Interviewer: What chemical problem does this site pose?

Designer: The target is a response regulatory domain-containing protein from Fibrobacterota. Its site mixes acidic side chains with aliphatic and aromatic ones across a loop and neighboring helices, so a nanobody must cover greasy surface without stranding charges. All structures and binding effects here are predicted rather than measured.

Interviewer: Both chains are numbered sequentially, without antibody numbering.

The target is: MATILIIDDDEQFNLMMKTALEVKGYEVETASNGREAKTLYQNKKYDVIVTDIIMPDVDGYEVILDLRRMGMSDRTIAVSAGGRTAADDYLLTAKHFDVAVTFNKPIDIQQFREKVEEIIKSHQ

The starting nanobody is: QVQLVETGGGLVQPGGSLRLSCTASGFTFSRYSMTWYRQAPGKQRELVAVIISDGSYSNYTDSVRGRFTISRDNTKNMVYLQMNSLKPEDTAVYYCNVVALESWGQGTQVTVSS

Here is the predicted structure of the unmutated complex.
């Protein structure tokens, strides 16, 4: 059973994504900030890690770079909302750090599920 | 109030060097990643470099790797960009950014021209 970690300070987003993935049989855990997330991914191996970029304190760049050091970039999905700053700038930066795929919010759930499945299959 | 003030821009010949500084205030600087972006006239703003909160890891866009160095001093609330071997295509306004707070500085102009 594949295990997924979702990192976002938006509790509604976390619940929505968790529900959408659990329906497909994945085991899903959530973290509401990067510090909590670090504790989780340092102590458990996840098949996919999904992180928002814009989060207070430990932001998504810190998470992405930490995961890159751990050799987990190809299991990492970055997400961001457009906001007043261009979400494309932040997601383009995440691509430079070799994340597997990026998504703008709002997320197309079907495309997202397909990418999660691709990542899991590519690692066995 | 979050404030980011960039300094150190100017006119320099190709092959020259500049050091940009960004002074930060209004937040706990040592808890945040810092990023340099640049924007040339008529072009999209693009990543230059990023450094994580404790300064132990940094990364760069390919076009500047090996020529630019990002660094930070958490005791002075400063982030720096040392730019060596400057090329005309490095001409842009350079911005300091705190992504987690969606905060940008006013920018400093760098012009590389003979």

What does S56K do in CDR2?

Designer: It is predicted to be harmless, though with doubt, since the mutant has no reliable pose. Serine only grazes the target's R69, and where lysine goes is unclear. The starting nanobody remains the working design.

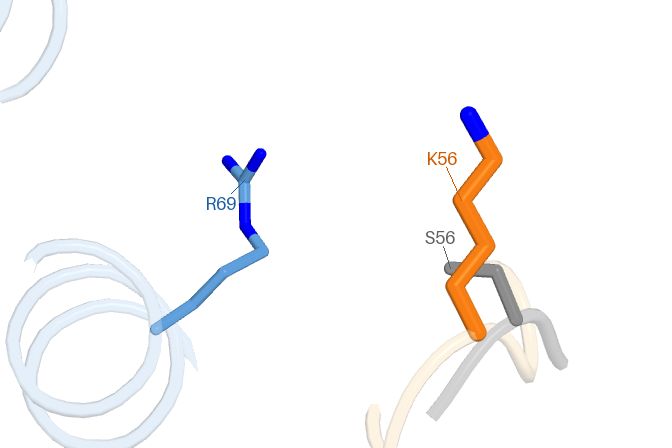
S56K near the target's R69, with the old side chain gray, the new one orange and target residues blue. These views use one predicted model apiece and draw its polar contacts as dashes; the text goes by what most predictions agree on, which may be fewer bonds.

Interviewer: And R31L with S33W, in CDR1?

Designer: Predicted affinity falls, so neither is kept. The binder's R31 forms a salt bridge with the target's D57, despite lying near its positive R35, and S33 hydrogen-bonds to the target's E62. The hydrophobic replacements suit those acids poorly, a plausible cause, but their placement is uncertain.

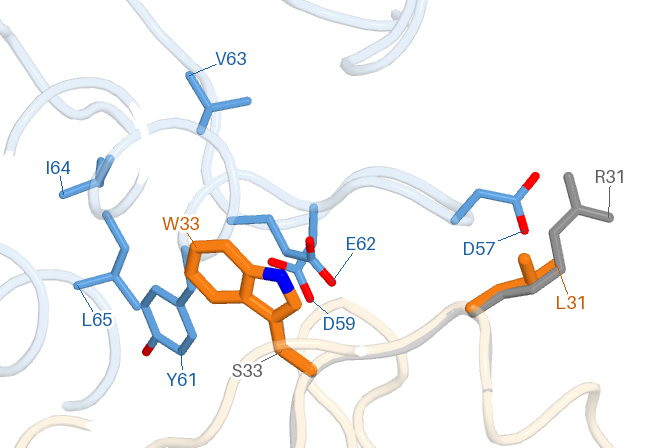
R31L and S33W, overlaid on the earlier pose, near the target's D57, D59 and E62.

Interviewer: What about Y32W with S33L?

Designer: The pair is computed to be unfavorable and is dropped. The binder's Y32 rests on the target's D57, and leucine cannot reproduce serine's bond to the target's E62. Without a dependable pose, either could be responsible.

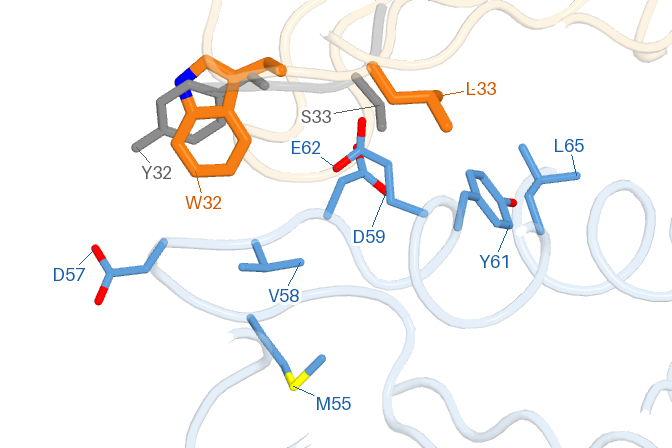
Y32W and S33L near the target's D57, D59 and E62.

Interviewer: Suppose both S33Y and S53Y go in?

Designer: The modelled interface deteriorates, and the serines stay. Both hydrogen-bond to the target's E62, with CDR2's S53 using its backbone too. Tyrosine carries its hydroxyl much farther out, probably too far, although the pose is unresolved.

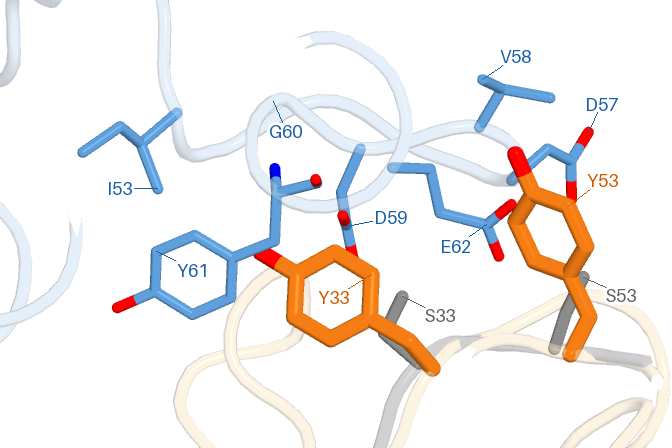
S33Y and S53Y, overlaid on the earlier pose, near the target's D59, Y61 and E62.

Interviewer: How does E102D fare in CDR3?

Designer: Predicted affinity rises sharply, and this becomes the working design. Glutamate lies against the target's I54. Aspartate keeps that contact while also packing against and hydrogen-bonding to the target's Y90, so the shorter chain seems to position the same charge better.

Elsewhere, the binder's R45 gains a salt bridge to the target's D89, and S33 trades its bond to the target's E62 for a backbone bond to D59. The binder's I52 and Y57 lose contacts with the target's L65 and R68, respectively.

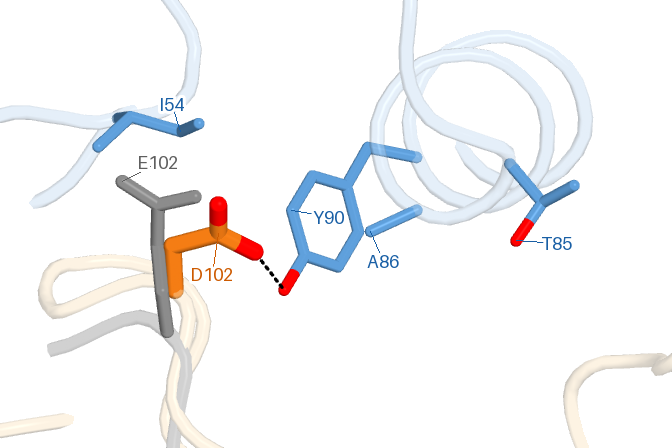
E102D near the target's I54 and Y90.

Interviewer: What comes of I52T with N59P in CDR2?

Designer: Together they are predicted to be helpful, and both are carried forward. Threonine sits against the target's E62, as isoleucine does. Proline retains asparagine's contact with the target's F97 and adds L65. A nonpolar ring plausibly suits that greasy patch, but neither mutation is isolated.

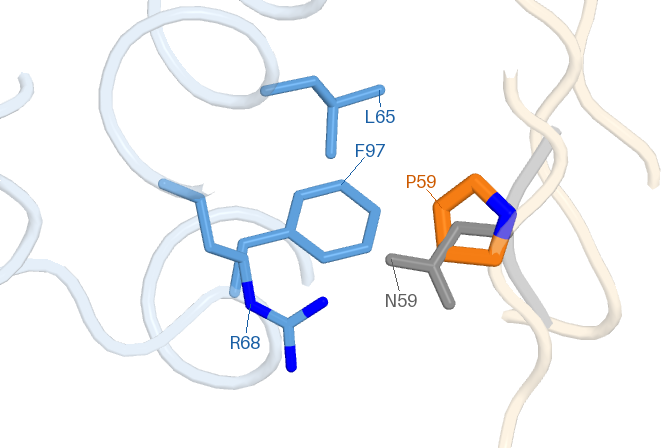
N59P near the target's L65, R68 and F97.

Interviewer: And S53D with V99I?

Designer: The modelled interface deteriorates severely, so both are discarded. Aspartate would put a negative charge where serine bonds to the target's E62. In CDR3, V99 nestles against the target's D59, Y61 and Y90, where isoleucine might crowd. Both explanations are inferences, as no trustworthy pose emerges.

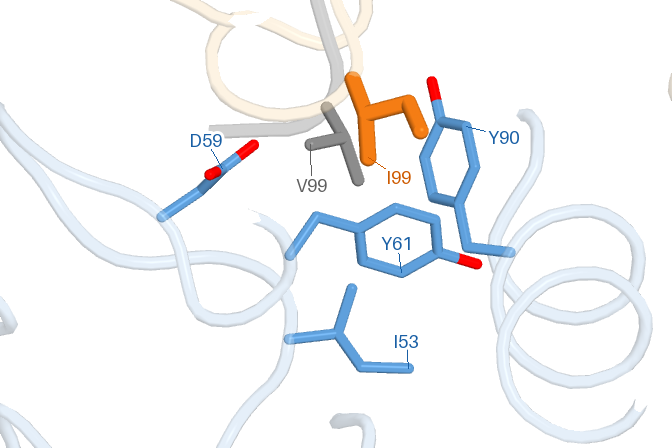
V99I near the target's D59, Y61 and Y90.

Interviewer: What does D54S do in CDR2?

Designer: Predicted affinity holds about level. Neither side chain touches the target consistently, which may explain the indifference. The working design keeps aspartate.

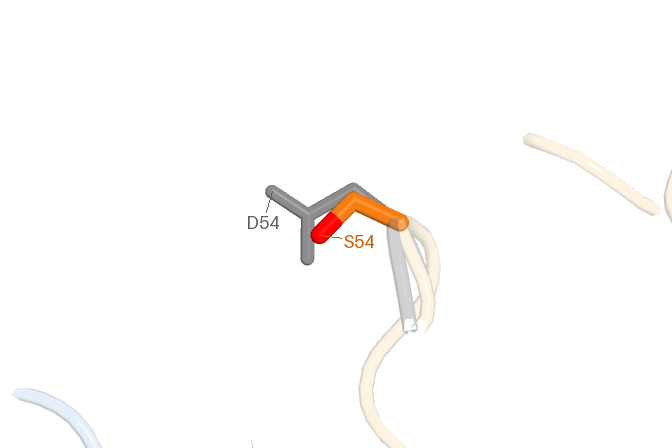
D54S, with no target residue near enough to draw.

Interviewer: How about Y57W with S103N?

Designer: That mutant is predicted to be harmful and is set aside. The binder's Y57 lies against the target's L65 and R69 and hydrogen-bonds to R68, whereas tryptophan keeps only L65. Those losses may matter more than the swap at CDR3 position 103, where both residues just brush the target's Y90.

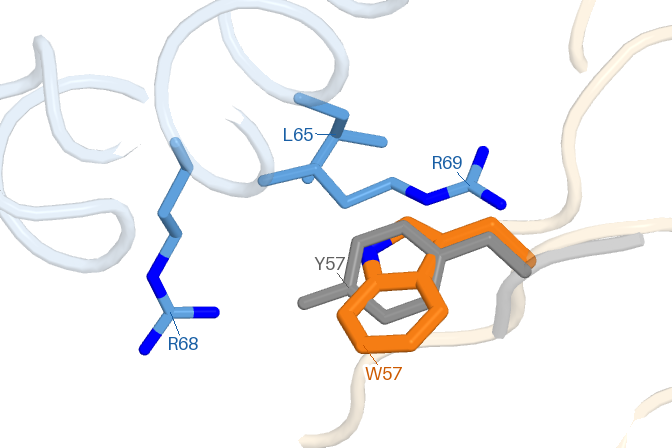
Y57W near the target's L65, R68 and R69.

Interviewer: And Y57Q with S58T?

Designer: The modelled interface improves, and both join the working design. Glutamine preserves packing against the target's L65 and R69 without the R68 bond, so that bond appears dispensable. Binder position 58 has no lasting contact either way, and the binder's Y32 loses its packing on the target's D57. The contacts do not explain this gain.

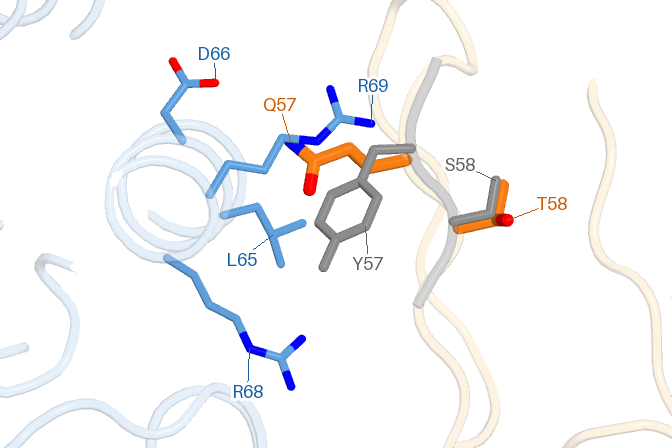
Y57Q and S58T near the target's L65, R68 and R69.

Interviewer: What happens with S33Y and D102Y?

Designer: Predicted affinity falls steeply, and neither is adopted. The binder's S33 bonds to the target's D59 and touches E62, while D102 fits against the target's I54 and Y90. Large rings probably overfill one or both spots, but no firm pose shows which.

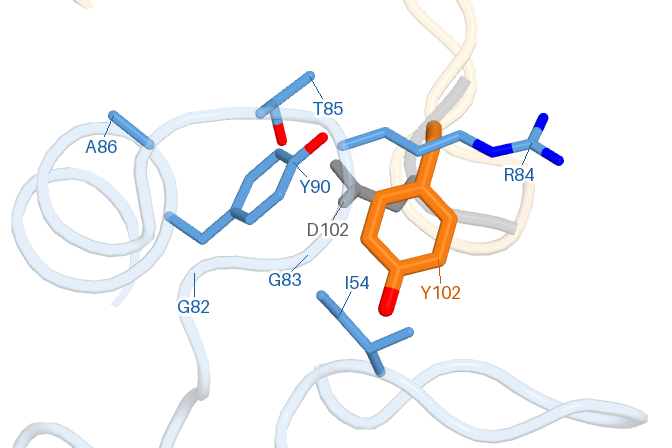
D102Y near the target's I54, T85 and Y90.

Interviewer: What about V50P with V99E?

Designer: They are computed to be strongly unfavorable, so the valines stay. The binder's V50 meets the target's Y61 and F97, and proline could distort its strand. Glutamate at binder position 99 would bring charge among the target's Y61 and Y90, beside its acidic D59. The uncertain pose leaves both ideas tentative.

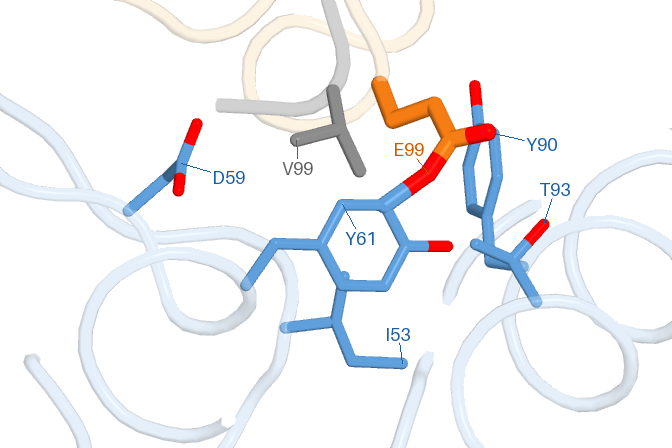
V99E near the target's D59, Y61 and Y90.

Interviewer: And A100G with S103T in CDR3?

Designer: This pair is computed to be favorable and becomes part of the working design. Alanine presses on the target's D59, while glycine lightly skims its I54, M55, P56 and D59. Threonine, like serine, hardly reaches the target's Y90. The binder's R31 and Y32 now pack against the target's D57, its N97 packs against Y90, and R31 no longer lies close to the target's R35. Removing a methyl may let the loops settle, though threonine could contribute.

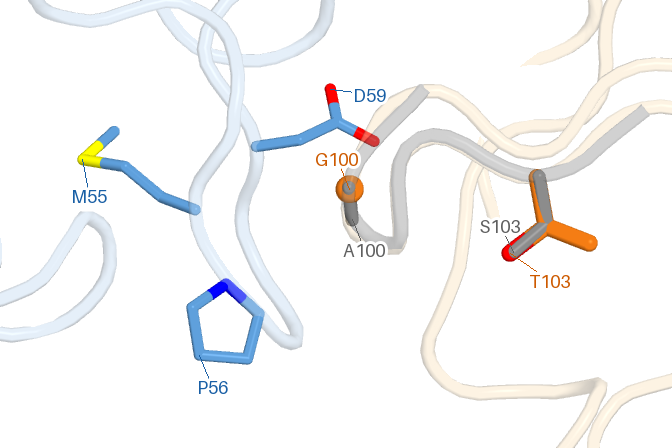
A100G and S103T, with the target's M55, P56 and D59.

Interviewer: How do Q57M and G100A fare?

Designer: Predicted affinity falls, and both are left behind. Methionine touches the target's L65 and R69, just as glutamine does. Alanine again presses on the target's D59, the binder's R31 and Y32 lose their packing on D57, and R31 returns near the target's R35. That reversal points toward alanine without clearing methionine.

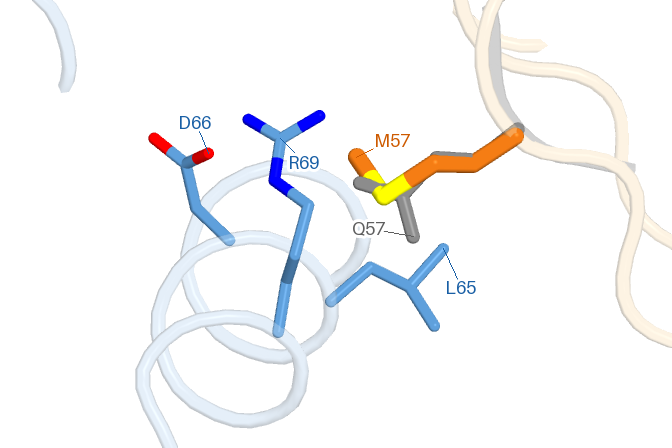
Q57M near the target's L65, D66 and R69.

Interviewer: What of Y32L with S53M?

Designer: The combination is predicted to be harmful and is not retained. Leucine touches the target's P56 and D59 but lacks tyrosine's bond to the D57 backbone. Methionine packs against the target's V58 and E62, keeping the backbone bond to E62 but losing the side-chain one. The binder's Y37 also loses its bond to the target's Y61. New backbone bonds from CDR1 apparently fail to compensate.

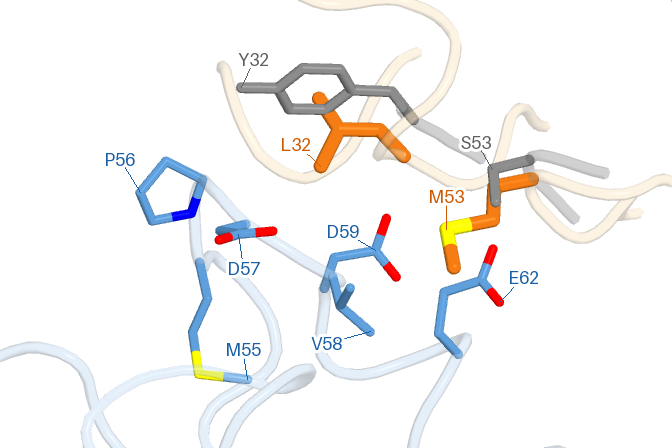
Y32L and S53M near the target's P56, D57, V58 and E62.

Interviewer: And S33F with S53I?

Designer: Predicted affinity falls a long way, leaving the working design unchanged. Both replacements remove hydroxyls that bond to the target's D59 and E62. Greasy bulk against those acids is a likely problem, though the mutant cannot be placed reliably.

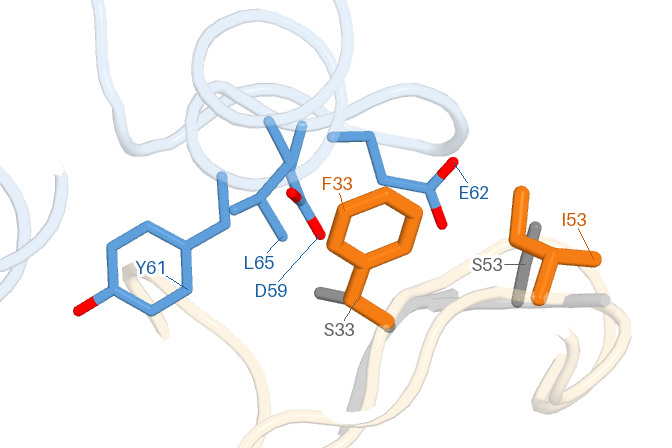
S33F and S53I, overlaid on the earlier pose, near the target's D59, Y61 and E62.

Interviewer: What does Y32W do alone?

Designer: It is computed to be highly unfavorable, so tyrosine stays. Tryptophan still covers the target's P56 and D57 and adds M55, but loses the bond to the D57 backbone. The binder's N97 also stops packing against the target's Y90. Like the leucine mutant, this suggests that tyrosine's hydroxyl matters more than extra surface.

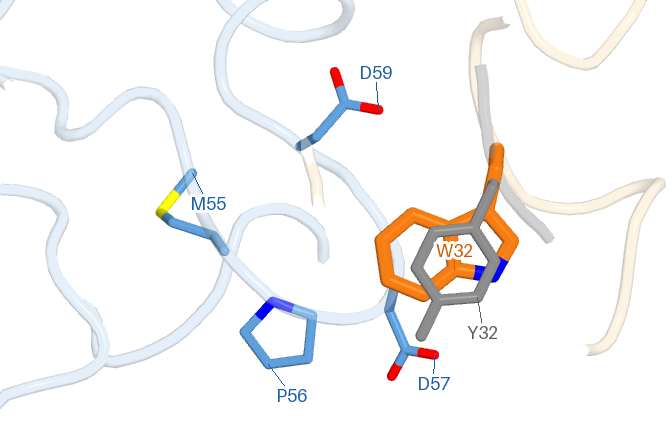
Y32W near the target's M55, P56 and D57.

Interviewer: And G100S?

Designer: The modelled interface deteriorates markedly, and glycine stays. Serine gains a hydrogen bond to the target's M55 backbone, but the binder's R31, Y32 and N97 lose packing against the target's D57, P56 and Y90, respectively. As with alanine, even a small side chain seems to unsettle its neighbors.

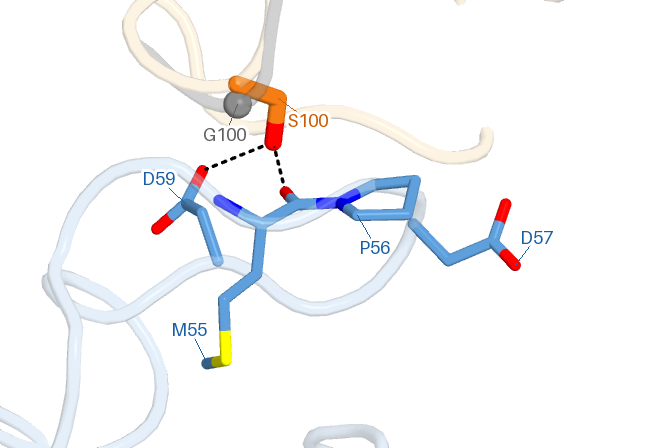
G100S near the target's M55, P56 and D59.

Interviewer: Which design is best overall?

Designer: The one carrying I52T, Y57Q, S58T, N59P, A100G, E102D and S103T. Its predicted affinity is far above the start's, and its interface is modelled with confidence.

Its sequence is: QVQLVETGGGLVQPGGSLRLSCTASGFTFSRYSMTWYRQAPGKQRELVAVITSDGSQTPYTDSVRGRFTISRDNTKNMVYLQMNSLKPEDTAVYYCNVVGLDTWGQGTQVTVSS

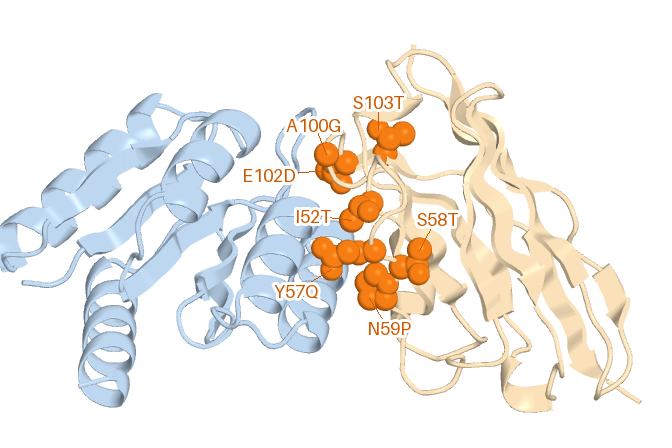
The final complex, with the target pale blue, the binder pale orange and the mutated side chains as orange spheres.

Interviewer: So what does this target want from a binder?

Designer: The predictions favor close fit over bulk. In CDR3, that means a short acid at 102 for the target's Y90, glycine at 100 beside the target's loop, and valine at 99 against its Y61 and Y90. Binder position 32 favors tyrosine, which bonds to the target's D57 backbone. Serines at 33 and 53 suit the target's D59 and E62, although they are only ever replaced alongside another mutation.

The binder's V50, Q57 and P59 cover the target's patch around L65 and F97. The unvaried framework residues Y37, R45, L47 and W104 hold the target's stretch from D89 to F97. The predictions argue against large or greasy replacements for those two serines, tryptophan at 32, and even small side chains at 100, where a new hydrogen bond can cost more than it brings.